The surface that the binder covers on its target, a CBS domain-containing protein from Microbulbifer, is mixed: a greasy strand edge, a helix with an acidic residue, and loops that expose backbone and some positive charge. No binding has been measured here; the structures, and every effect on binding, are a model's predictions.

Target sequence: MKNLNVLQLHEFDKLVFPDEFSELSLDSPALSFMSDFKSHHPALLTRSVSALDAAQVMQAGHLSALLVLDREGVFTGLLTADDISYQRVMQRVAEGVPRQELTVGDLMRARSELKILSYQQVEKSSIRDVLEAMRRQGQRDCLVVDLHNHHVRGLICASEVGKRLHADIQINAVPTFADIQRAVSPAH
Starting binder sequence: MSREERAAIEAYREAKAELRRYIERAKKRGISPEAVEALERLFQKASARGSALDFRVLRSLLRYLNQ

The binder is a 67-residue minibinder, and its helices 2 and 3 make the contacts. Helix 2 lies along the target helix containing Asp53, Gln56 and Val57. Helix 3 runs past the strand residues Leu44, Leu45 and Thr46, with its end near the His41 to Ala43 loop. The starting design is the first reference.

The first mutant carries p.Val57Ala and p.Ser60Asn, both on helix 3. p.Val57Ala with p.Ser60Asn / the target: predicted unfavorable. Val57 packs on Leu44, Leu45 and Thr46; Ala57 keeps only the two leucines. Ser60 barely reaches the strand, whereas Asn60 packs on Leu44. The smaller alanine probably gives up some greasy contact, but the two swaps are not separable. The reference stays.

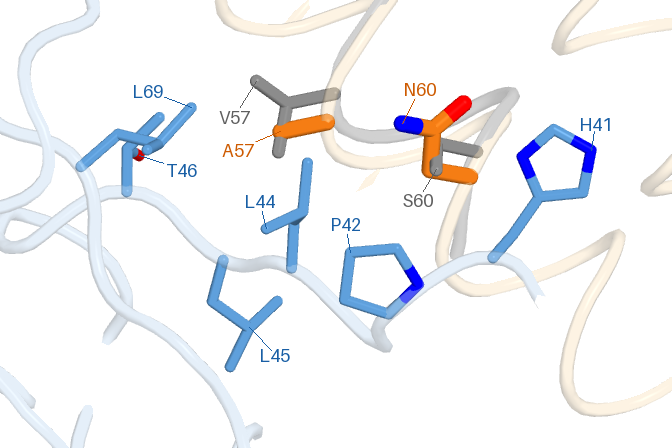
Binder swaps p.Val57Ala and p.Ser60Asn near target residues Leu44, Leu45 and Thr46, with the old side chains gray, the new ones orange and the target's residues blue. The close-ups each come from a single predicted structure, whose polar contacts are dashed; the text counts only contacts that most of the models share.

The next mutant combines p.Ala38Gly and p.Arg41Met on helix 2. The complex formed by the target and the binder bearing both swaps is predicted to be much looser than with the reference. Ala38 packs on Asp53, and Gly38 has almost nothing to offer there. Arg41 forms a salt bridge with Asp53, which Met41 only grazes. Losing a positive charge opposite an acid likely hurts, even though the binder's Lys45 now pairs with Asp53. The reference is unchanged.

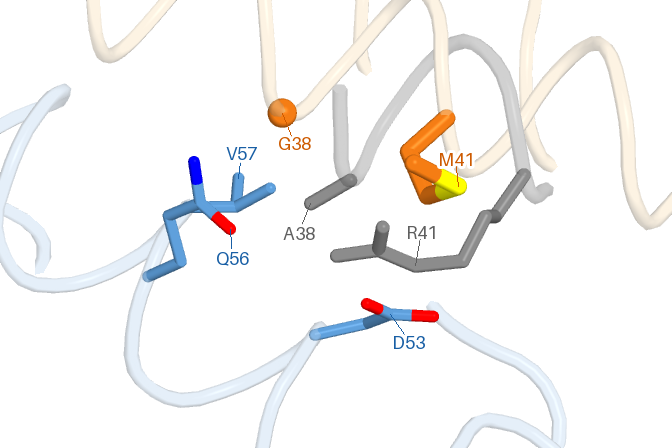
Binder swaps p.Ala38Gly and p.Arg41Met beside target residues Asp53, Gln56 and Val57.

p.Glu10Arg on helix 1 and p.Tyr64His near the end of helix 3 come together. If the binder takes on both, its engagement with the target will likely be enhanced. Residue 10 has no steady contact with the target before or after, so the contacts do not show what it contributes. Tyr64 packs on Ala43 and Leu63; His64 keeps that packing and adds side-chain hydrogen bonds to the backbone of His41 and Ala43. A ring that is both flat and polar plausibly suits this loop. This mutant, with both swaps, becomes the reference.

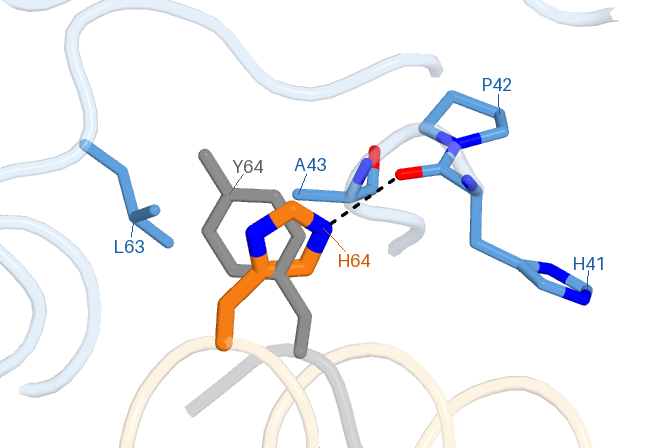
Binder swap p.Tyr64His at the target loop residues His41, Pro42 and Ala43, with Leu63 nearby.

The following mutant bears p.Leu39Tyr on helix 2 and p.His64Leu on helix 3. p.Leu39Tyr with p.His64Leu / the target: predicted strongly unfavorable. Tyr39 packs on Val57 and hydrogen-bonds to its backbone, more than Leu39 manages. Leu64 still packs on His41 and Ala43 but cannot make histidine's hydrogen bonds, a likely part of the cost. The whole pose also shifts, so the blame cannot be divided. The reference holds.

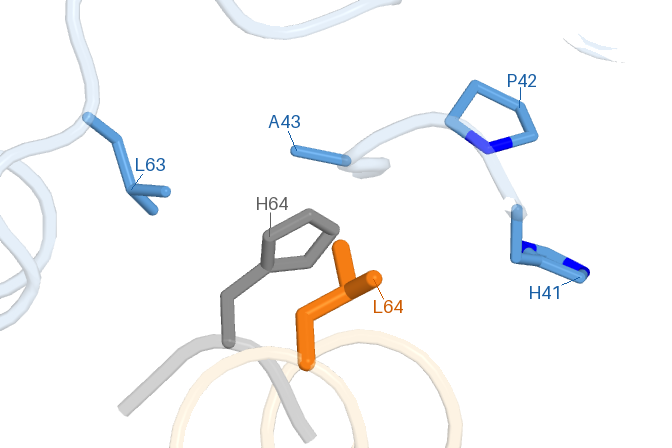
Binder swap p.His64Leu beside target residues His41, Pro42, Ala43 and Leu63.

Next come p.Ala35Leu on helix 2 and p.Leu61Gln on helix 3. The complex formed by the target and this mutant is predicted to be far looser than with the reference. Leu35 packs on Ala60 and Gly61, where Ala35 makes only slight contact. Leu61 packs on Leu45 and Val57; Gln61 leaves both, packing on Ala43 and hydrogen-bonding to the backbone of Leu44. A polar amide is probably a poor replacement for a greasy side chain here, though the swap at 35 may also matter. The reference is kept.

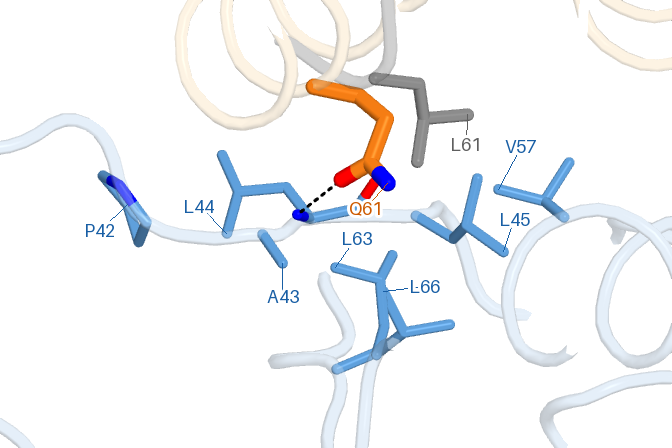
Binder swap p.Leu61Gln among target residues Leu44, Leu45, Val57 and Leu66.

p.Leu53Asn and p.Leu61Trp both fall on helix 3. If the binder takes on this pair, its engagement with the target will likely be severely impaired. In the reference, Leu53 packs on Thr46, Arg71 and Gly73, while Leu61 packs on Leu45 and Val57. The mutant's modelled placement is too uncertain to read contacts from. Swapping leucine for a polar side chain at one site and a much bulkier one at the other may disturb the packing, but no contact can confirm it. The reference remains.

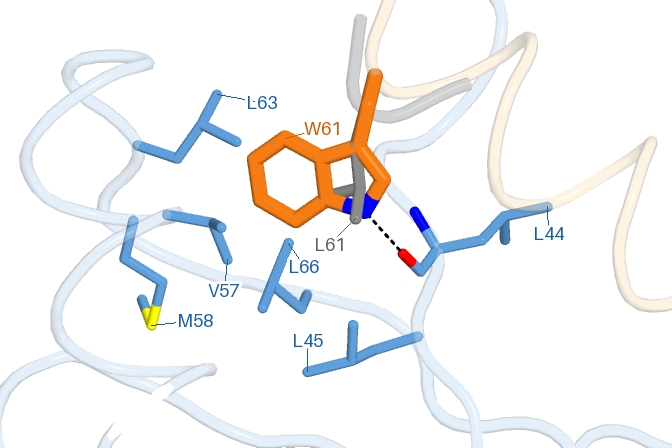
Binder swap p.Leu61Trp near target residues Leu44, Leu45, Val57 and Leu66.

Another mutant has p.Ile31Met, in the loop before helix 2, and p.Ser60Asn. p.Ile31Met with p.Ser60Asn / the target: predicted unfavorable. Ile31 packs on Ala60, and Met31 has no steady contact. Asn60 matches Ser60 in both its packing on Leu44 and its side-chain hydrogen bonds to the backbone of Pro42 and Leu44. Helix 2 contacts also rearrange, and the contacts do not settle which change matters. The reference stands.

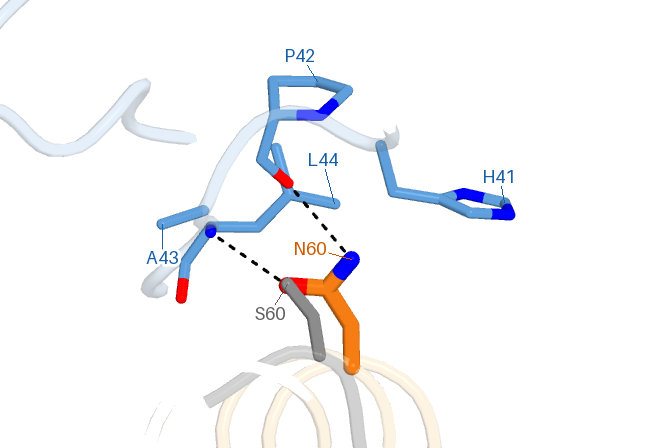
Binder swap p.Ser60Asn at target residues Pro42 and Leu44.

In the next mutant, p.Ala35Lys on helix 2 accompanies p.Leu53Asn on helix 3. The complex formed by the target and this binder is predicted to be far looser than with the reference. Lys35 gains packing on Gln59 and Ala60. Asn53 trades Leu53's packing on Thr46, Arg71 and Gly73 for side-chain hydrogen bonds to the backbone of Asp70 and Arg71. Those bonds seemingly do not repay the lost greasy surface, although the lysine may share the blame. The reference does not change.

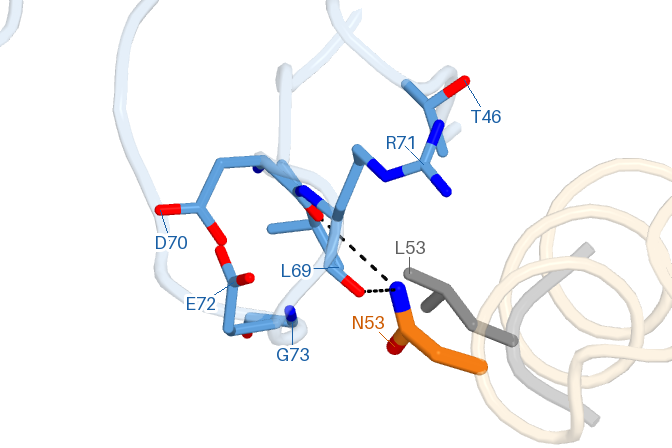
Binder swap p.Leu53Asn beside target residues Thr46, Asp70, Arg71 and Gly73.

p.Ala38Tyr on helix 2 is joined by p.Ser60Asn on helix 3. If the binder takes on both, its engagement with the target will likely be badly impaired. Ala38 packs on Asp53, and Ser60 holds the Pro42 and Leu44 backbone; for the mutant, the model gives no placement sure enough to compare. Tyrosine is far larger than alanine and may not fit between the helices, but this remains a guess. The reference is retained.

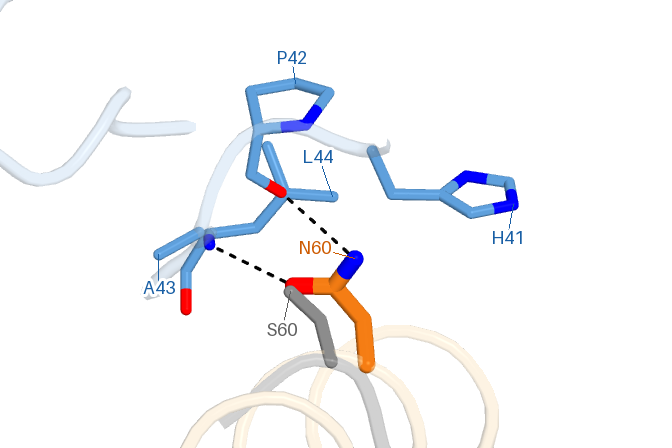
Binder swap p.Ser60Asn near target residues His41, Pro42 and Leu44.

The mutant that follows pairs p.Glu24Asp on helix 1 with p.Val57Ala on helix 3. p.Glu24Asp with p.Val57Ala / the target: predicted favorable. Residue 24 has no steady contact in either version. Ala57 again gives up Thr46 and keeps Leu44 and Leu45, while Ala38 moves from Asp53 to Gln56 and Val57, and Leu42 gains Asp53. The smaller side chain is evidently tolerated here, and the new helix 2 contacts may compensate. Neither swap earns sole credit. The mutant becomes the reference, now carrying Arg10, Asp24, Ala57 and His64.

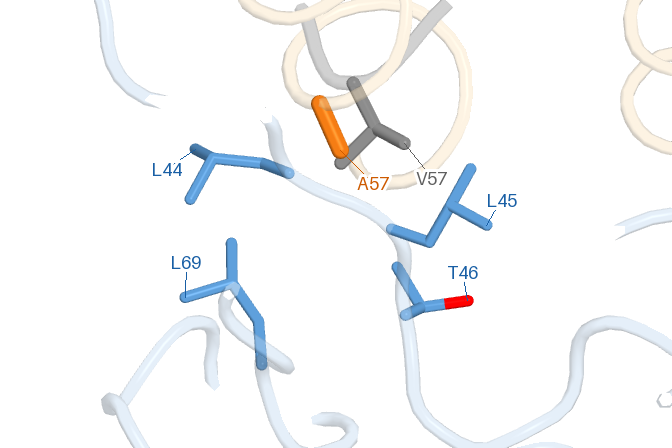
Binder swap p.Val57Ala against target residues Leu44, Leu45 and Thr46.

p.Arg49Gln, at the end of helix 2, is combined with p.His64Leu. The complex formed by the target and this mutant is predicted to be far looser than with the reference. Arg49 only brushes Ser48 and Val49, and Gln49 has no steady contact. His64 hydrogen-bonds to the His41 backbone and packs on Pro42 and Ala43; Leu64 keeps only Ala43. Losing a polar partner for the loop likely costs binding, but the salt bridge between the binder's Lys45 and Asp53 disappears too. The reference stays in place.

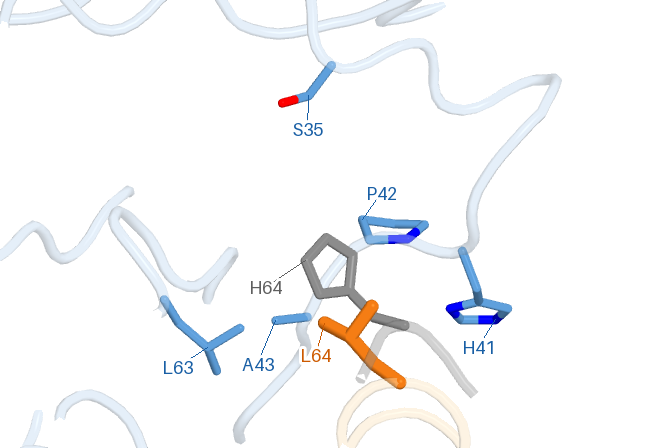
Binder swap p.His64Leu at target residues His41, Pro42 and Ala43.

Helix 2 receives p.Ala38Thr while helix 3 receives p.His64Thr. If the binder takes on both, its engagement with the target will likely be strongly impaired. Thr38 packs on Gln56 and Val57 just as Ala38 does. Thr64 hydrogen-bonds to the backbone of His41 and Pro42 but packs only on Ala43, without histidine's contact on Pro42. Threonine is smaller and has no aromatic ring, so reduced packing is a plausible reason. The reference persists.

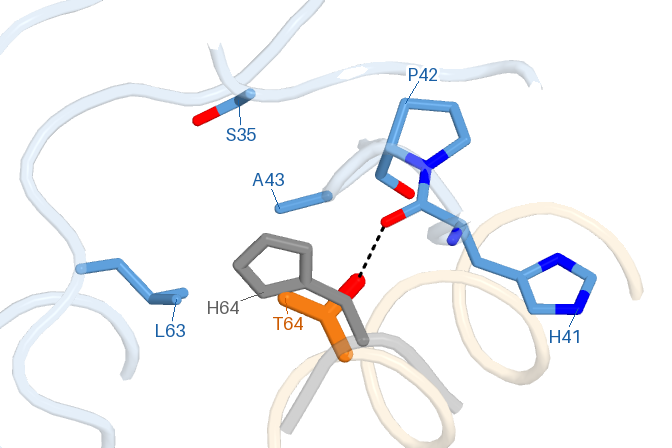
Binder swap p.His64Thr at target residues His41, Pro42 and Ala43.

p.Leu61Ile and p.Leu65Ile both sit on helix 3. p.Leu61Ile with p.Leu65Ile / the target: predicted no clear effect. Leu61 packs on Ala43 and Val57; Ile61 packs on Leu45, Val57 and Leu66. Leu65 packs on Gly61 and Leu63, and Ile65 keeps only Gly61. Both swaps preserve greasy character and nearly the same size, which probably explains the small net change. With no gain, the reference is not replaced.

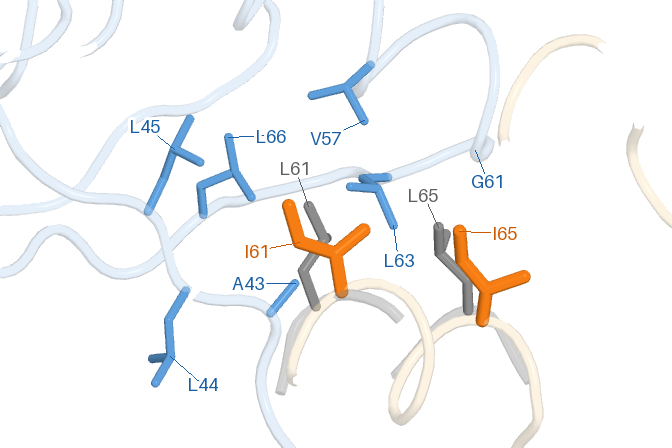
Binder swaps p.Leu61Ile and p.Leu65Ile among target residues Leu45, Val57, Gly61 and Leu66.

The neighbors p.Arg41Leu and p.Leu42Asn alter helix 2. The complex formed by the target and this mutant is predicted to be much looser than with the reference. Arg41 packs on Asp53 and hydrogen-bonds to Gln56, which Leu41 scarcely touches. Leu42 packs on Asp53 and Val57, and Asn42 retains only Val57. Polarity is in effect reversed at both sites, a likely reason for the loss, though their shares are unknown. The reference is kept.

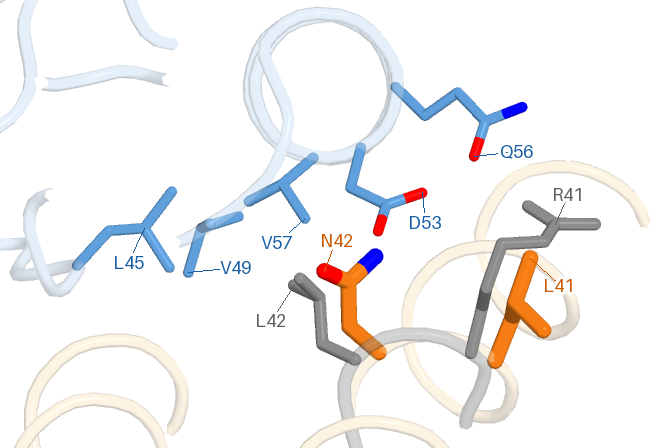
Binder swaps p.Arg41Leu and p.Leu42Asn facing target residues Asp53, Gln56 and Val57.

p.Ala35Ile on helix 2 now appears with p.Ser60Trp on helix 3. If the binder takes on both, its engagement with the target will likely be impaired. Ile35 keeps Ala60 and adds Gly61. Ser60 hydrogen-bonds to the Pro42 backbone and packs on Leu44; Trp60 loses that bond and packs on His41 and Leu44. The large aromatic ring may suit this spot less well than a small polar group, but the isoleucine is not excluded as a cause. The reference carries on.

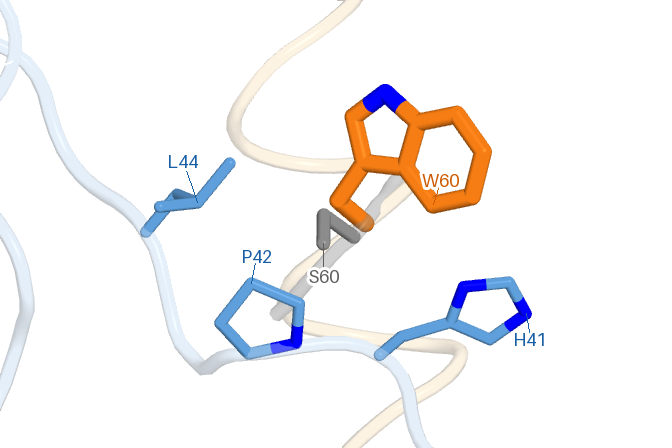
Binder swap p.Ser60Trp near target residues His41, Pro42 and Leu44.

One mutant bears p.Asp54Thr, early in helix 3, and p.Gln67His, at the chain's end. p.Asp54Thr with p.Gln67His / the target: predicted strongly unfavorable. Asp54 hydrogen-bonds to Thr46 and packs on it; Gln67 packs on His40 and hydrogen-bonds to the His41 backbone. The mutant's placement is too uncertain to show what survives, so the contacts cannot explain the result. The reference is unaltered.

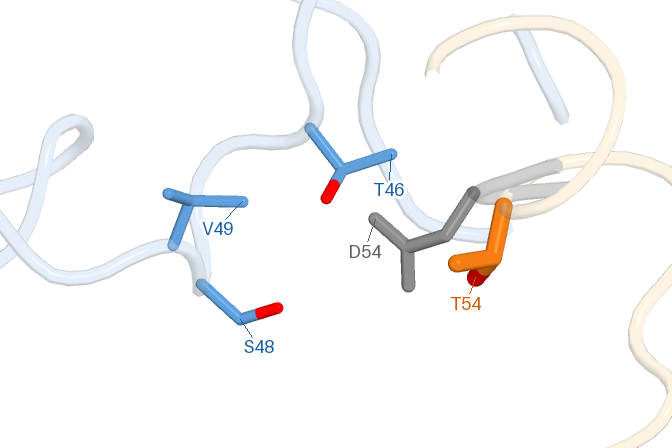
Binder swap p.Asp54Thr beside target residues Thr46, Ser48 and Val49.

p.Ser60Asn returns, this time with p.Gln67Glu. The complex formed by the target and this binder is predicted to be far looser than with the reference. Asn60 reproduces Ser60's contacts with Pro42 and Leu44. Glu67, however, has no steady contact, so Gln67's hold on His40 and His41 is gone. The change from a neutral amide to a negative charge is a plausible cause, though the Lys45 salt bridge with Asp53 is lost as well. The reference remains as it was.

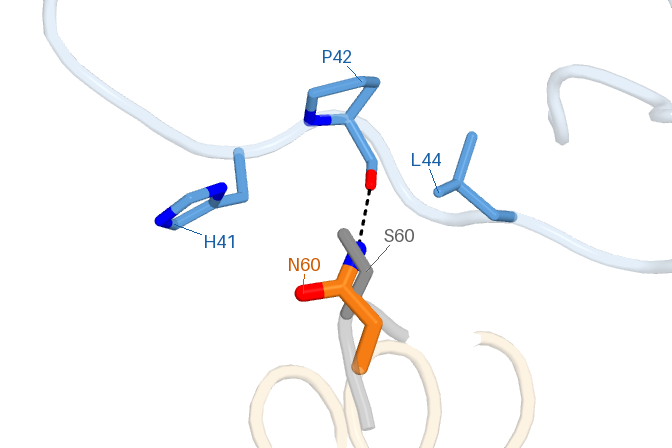
Binder swap p.Ser60Asn at target residues His41, Pro42 and Leu44.

p.Asp54Glu is coupled with p.Ala57Val, which restores the starting residue at 57. If the binder takes on both, its engagement with the target will likely be impaired. Val57 regains Thr46 alongside Leu44 and Leu45. Glu54 has no steady contact, so Asp54's hydrogen bond to Thr46 is lost. The longer acid probably does not replace the shorter one, and valine's added packing does not make up the difference. The reference is not displaced.

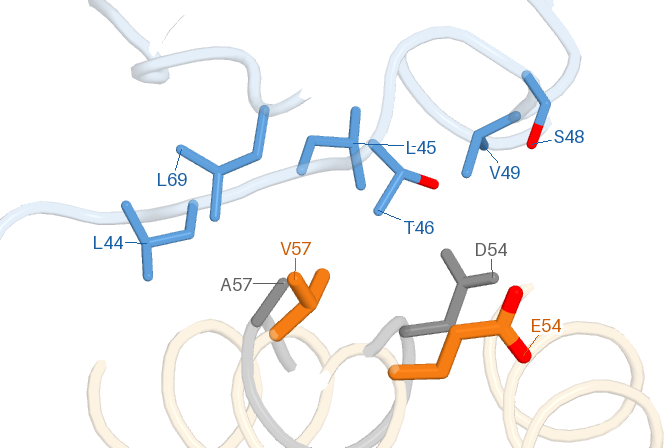
Binder swaps p.Asp54Glu and p.Ala57Val around target residues Leu44, Leu45 and Thr46.

The best design overall is therefore the mutant with p.Glu24Asp and p.Val57Ala added to p.Glu10Arg and p.Tyr64His, predicted to bind better than the starting design.

Final binder sequence: MSREERAAIRAYREAKAELRRYIDRAKKRGISPEAVEALERLFQKASARGSALDFRALRSLLRHLNQ

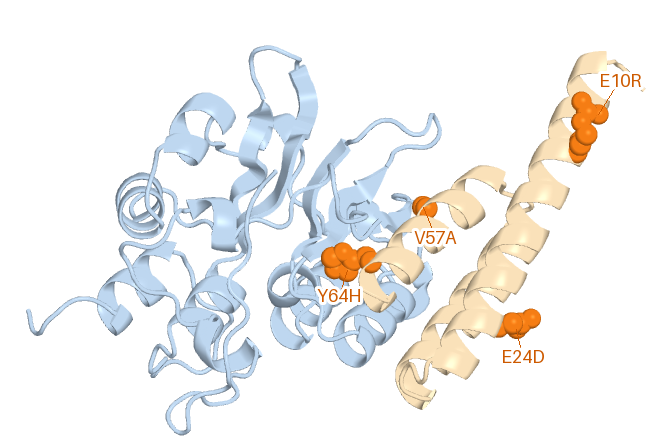
The whole final complex, with the target pale blue, the binder pale orange and the side chains that differ from the start shown as orange spheres.

The predictions favor a binder that matches each part of this surface in kind. Facing Asp53 and Gln56, position 41 favors arginine: both greasy replacements fare far worse, though each has a partner swap. Lys45 adds a second positive charge near Asp53, but it is never varied. Against the strand and Val57, positions 53 and 61 favor greasy side chains of moderate size. Asparagine at 53 and glutamine or tryptophan at 61 all accompany large predicted losses, while isoleucine at 61 is tolerated. Alanine suffices at 57, with a mixed record that depends on its companions.

At the His41 to Ala43 loop, position 64 favors histidine, which combines a ring with hydrogen bonding; leucine and threonine both accompany large losses. Serine at 60 is the safer choice, since asparagine and tryptophan appear only in losing pairs, even though asparagine often keeps the same contacts. Asp54 and Gln67 also look worth keeping, with the caution that neither is tested alone. What to avoid, on this evidence, is removing positive charge opposite Asp53, putting polar groups in the greasy patch, or giving up the hydrogen bonds to the loop. A new contact elsewhere does not reliably compensate.